# Substitutions in an antibody Fv against a halobacterial output domain

A tyrosine projects from a helix of the target, the Halobacterial output domain-containing protein of Halobacteriales, and meets all three heavy-chain binding loops of the starting antibody Fv. Beside it lie an aliphatic patch and a loop bearing two aspartates. All structures and binding effects described here are computed predictions, not measurements.

Target sequence: MSISTDLIYRLAEKTSKDPSDLPPLADVVDPTVLERVVESADDSVDLDFRYLDHEVTVSGDGTVRVNERHE

Starting Fv: VH: QVQLKQSGAELVRPGASVKLSCKASGYNFTDSDMNWLKKRPGQGLEWIARIILKYGSTYYNENFKDKATLTAEKSSSNVYMQLSSLTSEDSAVYFCARNGFDPGLYQFIDMDVWGTGTTVTVSS VL: DIVMTQSQKFMSTSGGDRVSITCKTSQNIGSSVAWFQQKPGQSPKLLIYSASTRYTGVSDRFTGSGSGTEFIFTISYAQSEDLADYFCHQYYITPKTFGAGTKLELK

In silico complex, binder last:
Amino acid sequence: MSISTDLIYRLAEKTSKDPSDLPPLADVVDPTVLERVVESADDSVDLDFRYLDHEVTVSGDGTVRVNERHE
Amino acid sequence: QVQLKQSGAELVRPGASVKLSCKASGYNFTDSDMNWLKKRPGQGLEWIARIILKYGSTYYNENFKDKATLTAEKSSSNVYMQLSSLTSEDSAVYFCARNGFDPGLYQFIDMDVWGTGTTVTVSS
Amino acid sequence: DIVMTQSQKFMSTSGGDRVSITCKTSQNIGSSVAWFQQKPGQSPKLLIYSASTRYTGVSDRFTGSGSGTEFIFTISYAQSEDLADYFCHQYYITPKTFGAGTKLELK
């Protein structure tokens, strides 16, 4: 599950947190759905979810975007 | 069975260096961070450093940045800590402890499994 | 550095009683606290993380509570196998720090 640990490390960096201080990602996204999106290799397929005070987008090409929320 | 096996006791002279090892088994090695800790009698645990095994990135306690160096060998699932310029203050038990990844929660858990400890004795 | 203070250095039990150990922190650390058990000659074992979450396989006799600057570890029904050193740990900010420990002893 290499994409899932990469995502957690990116989230830790973006939120300025230790990776072990991040709440379970499984509380906000089904890990199997995330894996299937990445396996599709289709950059027109996106998975969006909220995590802490950030909006996260994972594209089928494996691209991860993390955007700070202002509301 | 998740295990961290540490190298055996070391008796070393002041001014020398020693390289301690921590071998991981029972889990995906690169899905973890490894911490090193120092325990002296009558004192609490001190965090020395950690290495993110996926990237090799290291983070050191300021008090140990000139004392300890972490490296890893992914092919053997080993993490190493070299201690340099040893003094009697470095005599302690040293532990490795992983930040394990729980794939069911998609979460890292801090220091969830500890090694067996390595005693280092610095004597003249 | 965040100072983790366990004011109780020793606690006594006759067995079957409830034991509570307090850990105070020098600043607000949210819930980024863990509790460890260590017996002589053994490695520490993780019991509680995130202030109140039990690690897998840990007896429900062990509970944790608190947030911010004060955290409490409780053994609801102390047994002889619970005689050990217990210490708190923060992973909120580098360097990670530990309490000095509380030794649970038989009366």

Binder residues carry H: or L: for the heavy or light chain, and target residues have no prefix. Numbering is sequential along each chain. Each design is compared with the working design, the best so far.

## Design 1: H:Lys54Tyr

H:Lys54Tyr leaves the score about level and is not kept. In CDR-H2, the lysine forms a salt bridge with Asp6, hydrogen-bonds to Thr5 and the Ser2 backbone, and lies against Tyr9. Tyrosine exchanges all this for packing against Met1, and the contacts do not explain why that costs so little.

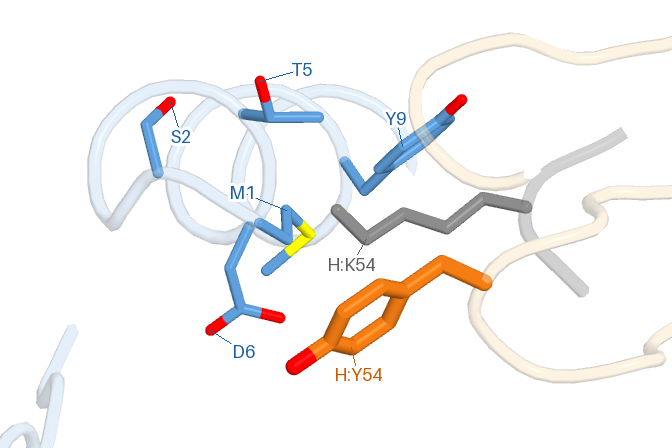
H:Lys54Tyr near Met1, Thr5, Asp6 and Tyr9, with the old side chain gray, the new one orange and target residues blue. Each close-up shows one of several predicted models, with close polar atoms joined by dashes; a bond that most other predictions lack is treated as absent in the text.

## Design 2: H:Phe101Ile + L:Ser32Tyr

The pair H:Phe101Ile + L:Ser32Tyr is far inferior by the score. Beforehand, the CDR-H3 phenylalanine covers Thr5 and Ile8, and the CDR-L1 serine hydrogen-bonds to Asp21. The variant cannot be placed reliably on the target. Lost aromatic packing or crowding near Asp21 could each be responsible.

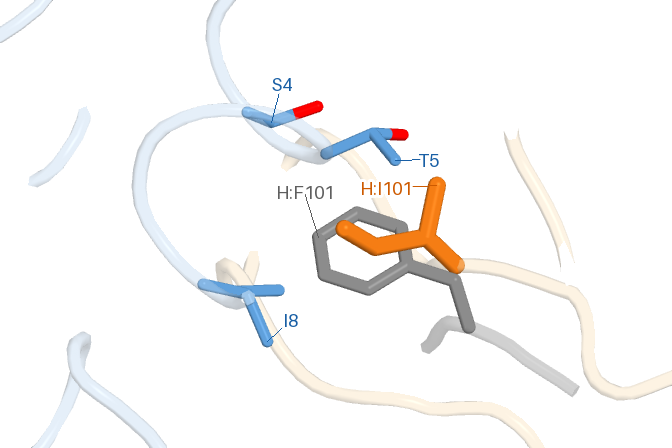
H:Phe101Ile beside Ser4, Thr5 and Ile8.

## Design 3: H:Phe108Asp

With H:Phe108Asp, the design is far inferior by the score. This CDR-H3 ring sits between the helix (Thr5, Ile8, Tyr9) and Pro19 and Ser20, whereas the aspartate variant yields no trustworthy binding geometry. A short carboxylate probably leaves this space unfilled and is costly to remove from water.

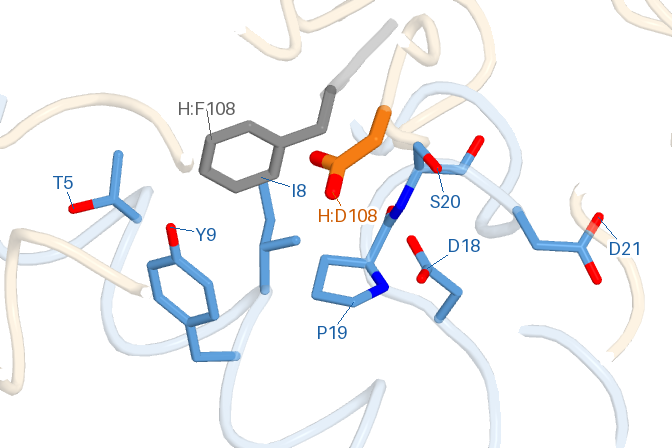
H:Phe108Asp laid onto the earlier pose, among Ile8, Tyr9, Pro19 and Ser20.

## Design 4: H:Tyr106Ile

H:Tyr106Ile is superior by the score and enters the working design. This CDR-H3 position gives up Met1 and a hydrogen bond to Ser4 but gains Ile8, while keeping its packing with Leu25 and Pro31 and its backbone bond to Leu25. H:Phe101 meanwhile trades Ile8 for Ser4. A branched aliphatic side chain appears to fit this nonpolar patch better than a long phenol.

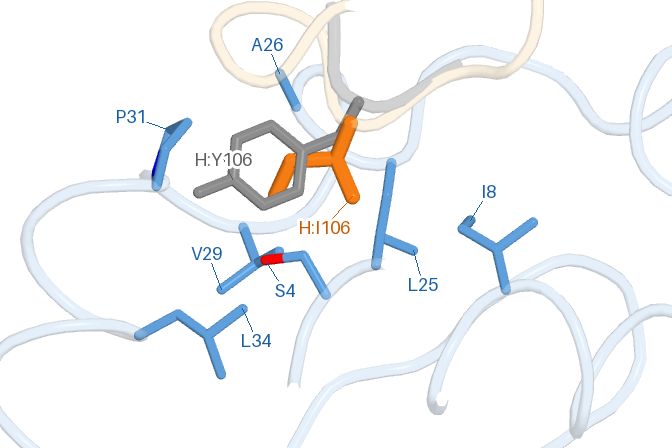
H:Tyr106Ile with Ser4, Ile8, Leu25 and Pro31.

## Design 5: H:Ile109Ser

The score is essentially unchanged by H:Ile109Ser, so isoleucine stays. It only grazes Ser20 from CDR-H3, and serine makes no lasting target contact. Although hydrogen bonds shift elsewhere, this side chain seems to contribute little directly.

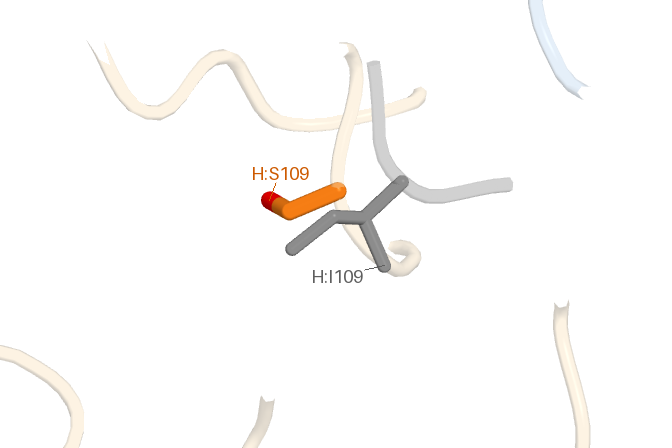
H:Ile109Ser, with no target residue close enough to draw.

## Design 6: H:Arg50Met

H:Arg50Met proves far inferior by the score. The CDR-H2 arginine forms a salt bridge with Asp18, while methionine merely brushes Ser20. New packing by H:Ile52 and H:Tyr59 around Pro19 does not compensate. The lost charge pairing is a likely cause, though hydrogen bonds to Thr5, Asp6 and Ser20 also disappear.

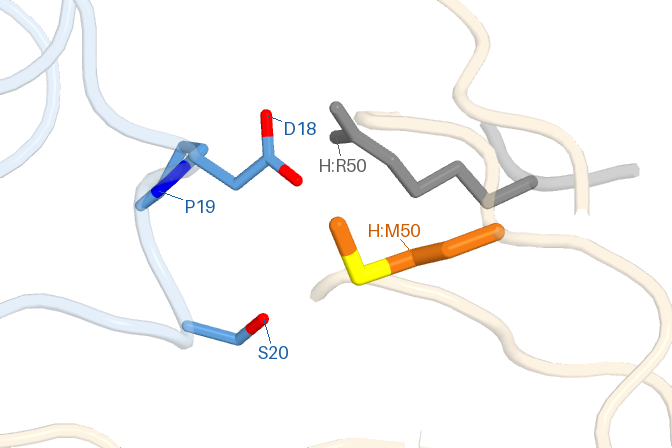
H:Arg50Met facing Asp18, Pro19 and Ser20.

## Design 7: H:Ile52Leu + L:Tyr91Trp

Together, H:Ile52Leu + L:Tyr91Trp are far inferior by the score. Leucine in CDR-H2 retains Tyr9 and adds Pro19. In CDR-L3, tyrosine rests against Ser20 and Asp21, which tryptophan only skims. The larger ring may fit poorly here, but neither substitution is tested alone.

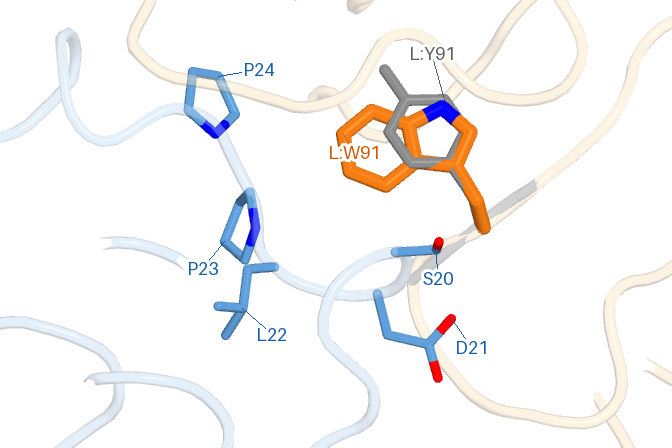
L:Tyr91Trp near Ser20, Asp21 and Leu22, with the old binder laid onto the new pose.

## Design 8: H:Arg50Trp + H:Tyr55Arg

By the score, H:Arg50Trp + H:Tyr55Arg is inferior. Tryptophan lies against Asp18 and Pro19 but cannot form the salt bridge. H:Arg55, also in CDR-H2, stays on Tyr9 and replaces a hydrogen bond to Asp6 with a salt bridge to Glu13. Either the new packing or the new ion pair might soften the loss of H:Arg50.

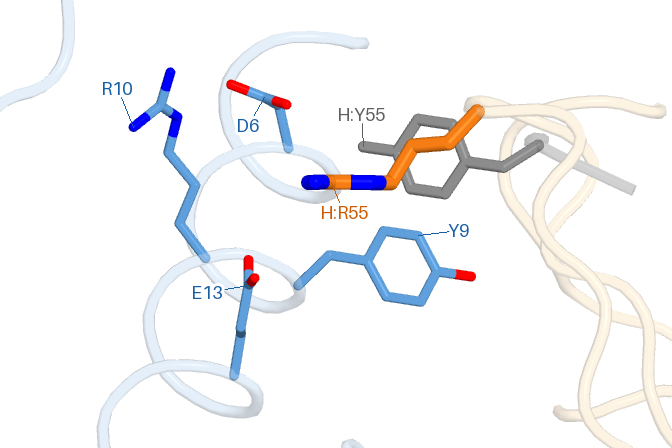
H:Tyr55Arg alongside Asp6, Tyr9, Arg10 and Glu13.

## Design 9: H:Lys54Tyr

H:Lys54Tyr, now in the presence of H:Ile106, is superior by the score and is carried forward. This time the ring preserves the lysine's packing against Asp6 and Tyr9, with a hydrogen bond to Asp6 replacing the salt bridge. H:Ile52 also reaches Pro19. The contrast with design 1 suggests that one loop can influence how another settles, so a substitution's value depends on its background.

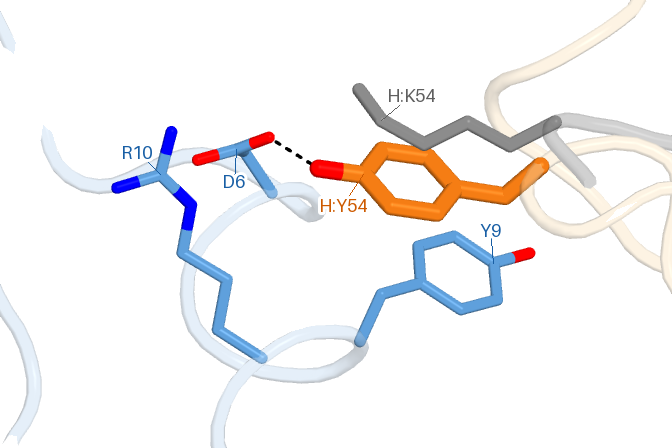
H:Lys54Tyr near Asp6, Tyr9 and Arg10, with the old binder laid onto the new pose.

## Design 10: L:Ile93Ser

L:Ile93Ser gives a design inferior by the score. The CDR-L3 isoleucine makes only glancing contact with Asp21, and serine has no stable partner. So small a local change explains little, although H:Arg50 also loses Ser20 and H:Ile52 loses Pro19.

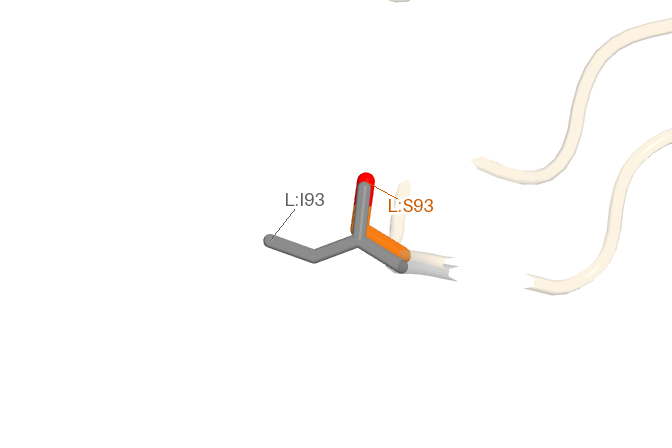
L:Ile93Ser, with the old binder laid onto the new pose and no target residue near enough to draw.

## Design 11: H:Leu105Phe

H:Leu105Phe is far inferior by the score. The backbone hydrogen bonds from this CDR-H3 position to Leu25 and Ala26 survive, but packing against Pro24 is lost. A rigid, flat ring may be unable to nestle against the proline as leucine does.

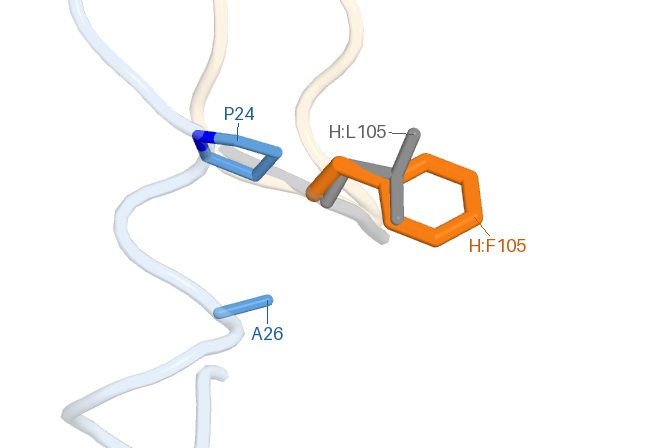
H:Leu105Phe next to Pro24 and Ala26.

## Design 12: H:Tyr54Arg

The H:Tyr54Arg variant comes out far inferior by the score. Arginine contacts Met1 and Tyr9 and restores a salt bridge to Asp6, yet H:Tyr55 loses its hydrogen bonds to the Tyr9 and Glu13 backbones. As lysine also fails to outperform tyrosine, the seating of the loop may matter more here than charge pairing.

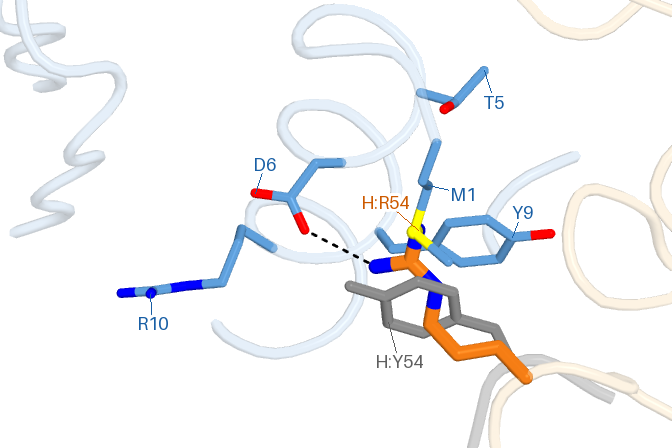
H:Tyr54Arg with Met1, Asp6 and Tyr9.

## Design 13: H:Asp33Leu + L:Thr94Ala

The combination H:Asp33Leu + L:Thr94Ala is inferior by the score. In CDR-H1, leucine exchanges the aspartate's hydrogen bonds to Tyr9 for nonpolar contact with Pro19. In CDR-L3, alanine lacks the threonine hydroxyl, and the hydrogen bonds to Asp21 vanish. This design alone cannot apportion the loss.

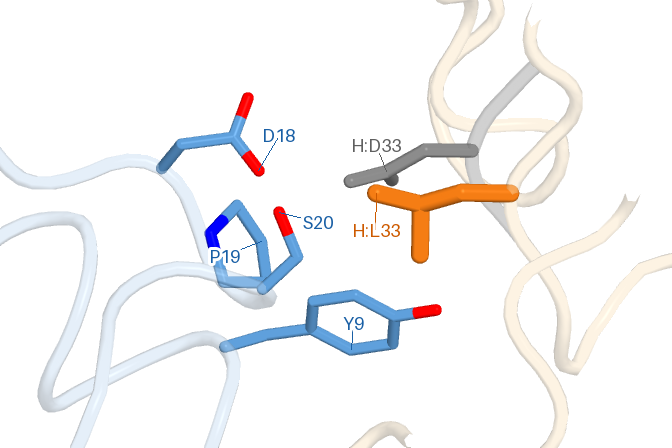
H:Asp33Leu near Tyr9, Asp18 and Pro19.

## Design 14: H:Tyr54Met + H:Pro103Met

H:Tyr54Met + H:Pro103Met ranks as inferior by the score. H:Met54 still lies against Asp6 and Tyr9 but lacks the hydrogen bond to Asp6. Position 103 remains peripheral, its faint contact moving from Pro31 to Met1. Losing the phenol or loosening CDR-H3 by removing a proline could account for the result.

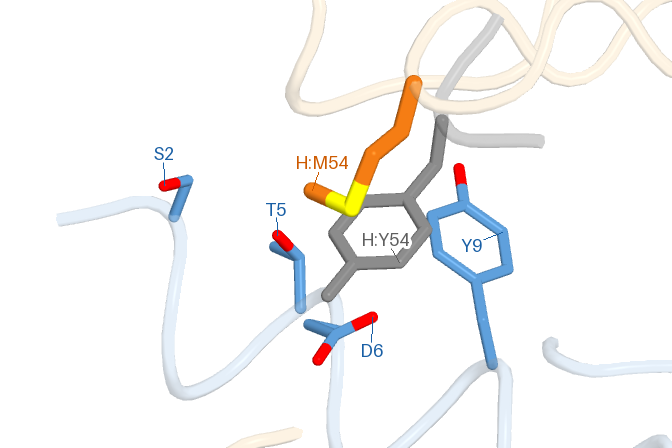
H:Tyr54Met near Thr5, Asp6 and Tyr9, with the old binder laid onto the new pose.

## Design 15: H:Asp33Leu + H:Asp110Gly

By the score, H:Asp33Leu + H:Asp110Gly is superior, and both join the working design. Leucine again trades Tyr9 for Pro19, while glycine in CDR-H3 drops a marginal contact with Ser20. Removing two carboxylates plausibly eases the approach to acidic Asp18 and Asp21, though neither substitution earns the credit alone. That leucine is tolerated here casts suspicion on L:Thr94Ala in design 13.

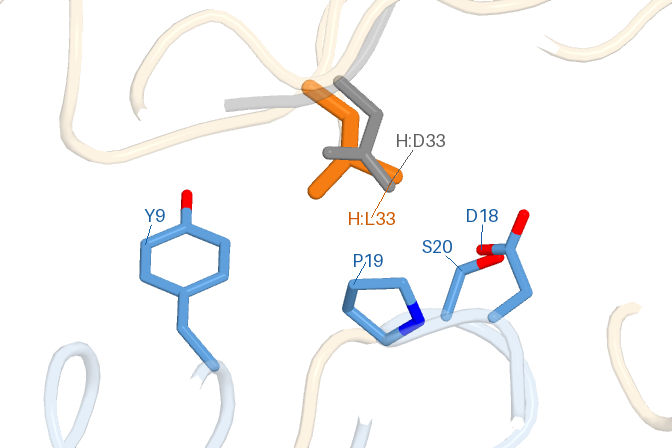
H:Asp33Leu among Tyr9, Asp18, Pro19 and Ser20.

## Design 16: H:Phe108Tyr

H:Phe108Tyr is superior by the score and is retained. The ring keeps its contacts with Ile8, Tyr9, Pro19 and Ser20, and the residue gains a hydrogen bond to Tyr9. Unlike aspartate, tyrosine seems to add a useful polar group without sacrificing the aromatic bulk that fills this space.

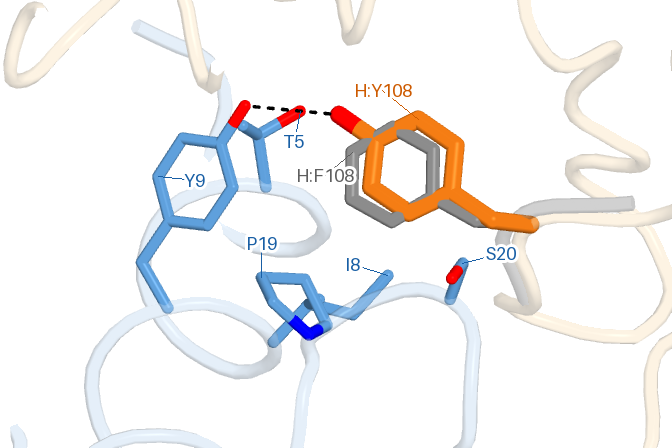
H:Phe108Tyr with Ile8, Tyr9, Pro19 and Ser20.

## H:Asp33Leu + H:Lys54Tyr + H:Tyr106Ile + H:Phe108Tyr + H:Asp110Gly

Design 16, carrying these five substitutions, is the best overall. It is far superior to the starting Fv by the score, and its interface is predicted with confidence.

Final Fv: VH: QVQLKQSGAELVRPGASVKLSCKASGYNFTDSLMNWLKKRPGQGLEWIARIILYYGSTYYNENFKDKATLTAEKSSSNVYMQLSSLTSEDSAVYFCARNGFDPGLIQYIGMDVWGTGTTVTVSS VL: DIVMTQSQKFMSTSGGDRVSITCKTSQNIGSSVAWFQQKPGQSPKLLIYSASTRYTGVSDRFTGSGSGTEFIFTISYAQSEDLADYFCHQYYITPKTFGAGTKLELK

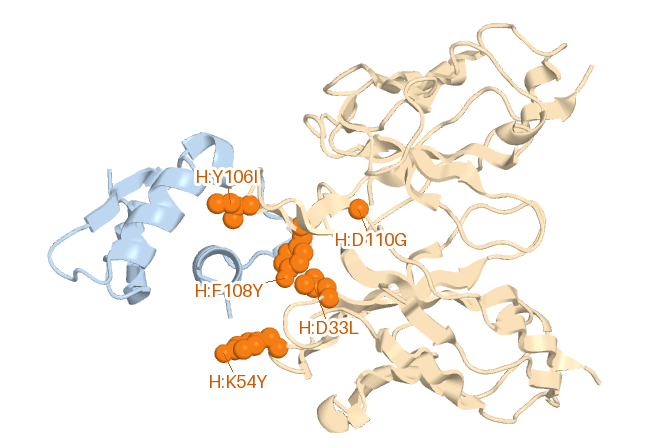
The whole final complex, with the target pale blue, the binder pale orange and side chains that differ from the start as orange spheres.

## What the target wants from a binder

The predictions favor surrounding Tyr9 with aromatic and aliphatic side chains: tyrosines at H:108, H:54 and H:55, supported by H:Ile52. In the final model H:Tyr54 lies against Met1 and Tyr9, so its earlier bond to Asp6 appears dispensable. Branched aliphatic residues are preferred at H:106, against Ile8, Leu25 and Pro31, and at H:105, against Pro24, while both bond through their backbones to Leu25.

Along the acidic stretch, the predictions favor positive charges and hydrogen-bond donors, with H:Arg50 at Asp18 and L:Lys96 and L:Thr94 at Asp21, together with joint removal of the aspartates at H:33 and H:110. They disfavor aspartate at H:108, phenylalanine at H:105, arginine at H:54, serine at L:93 and the uncharged replacements tried for H:Arg50. H:Phe101 and L:Tyr91 seem best preserved, although that evidence comes only from paired substitutions.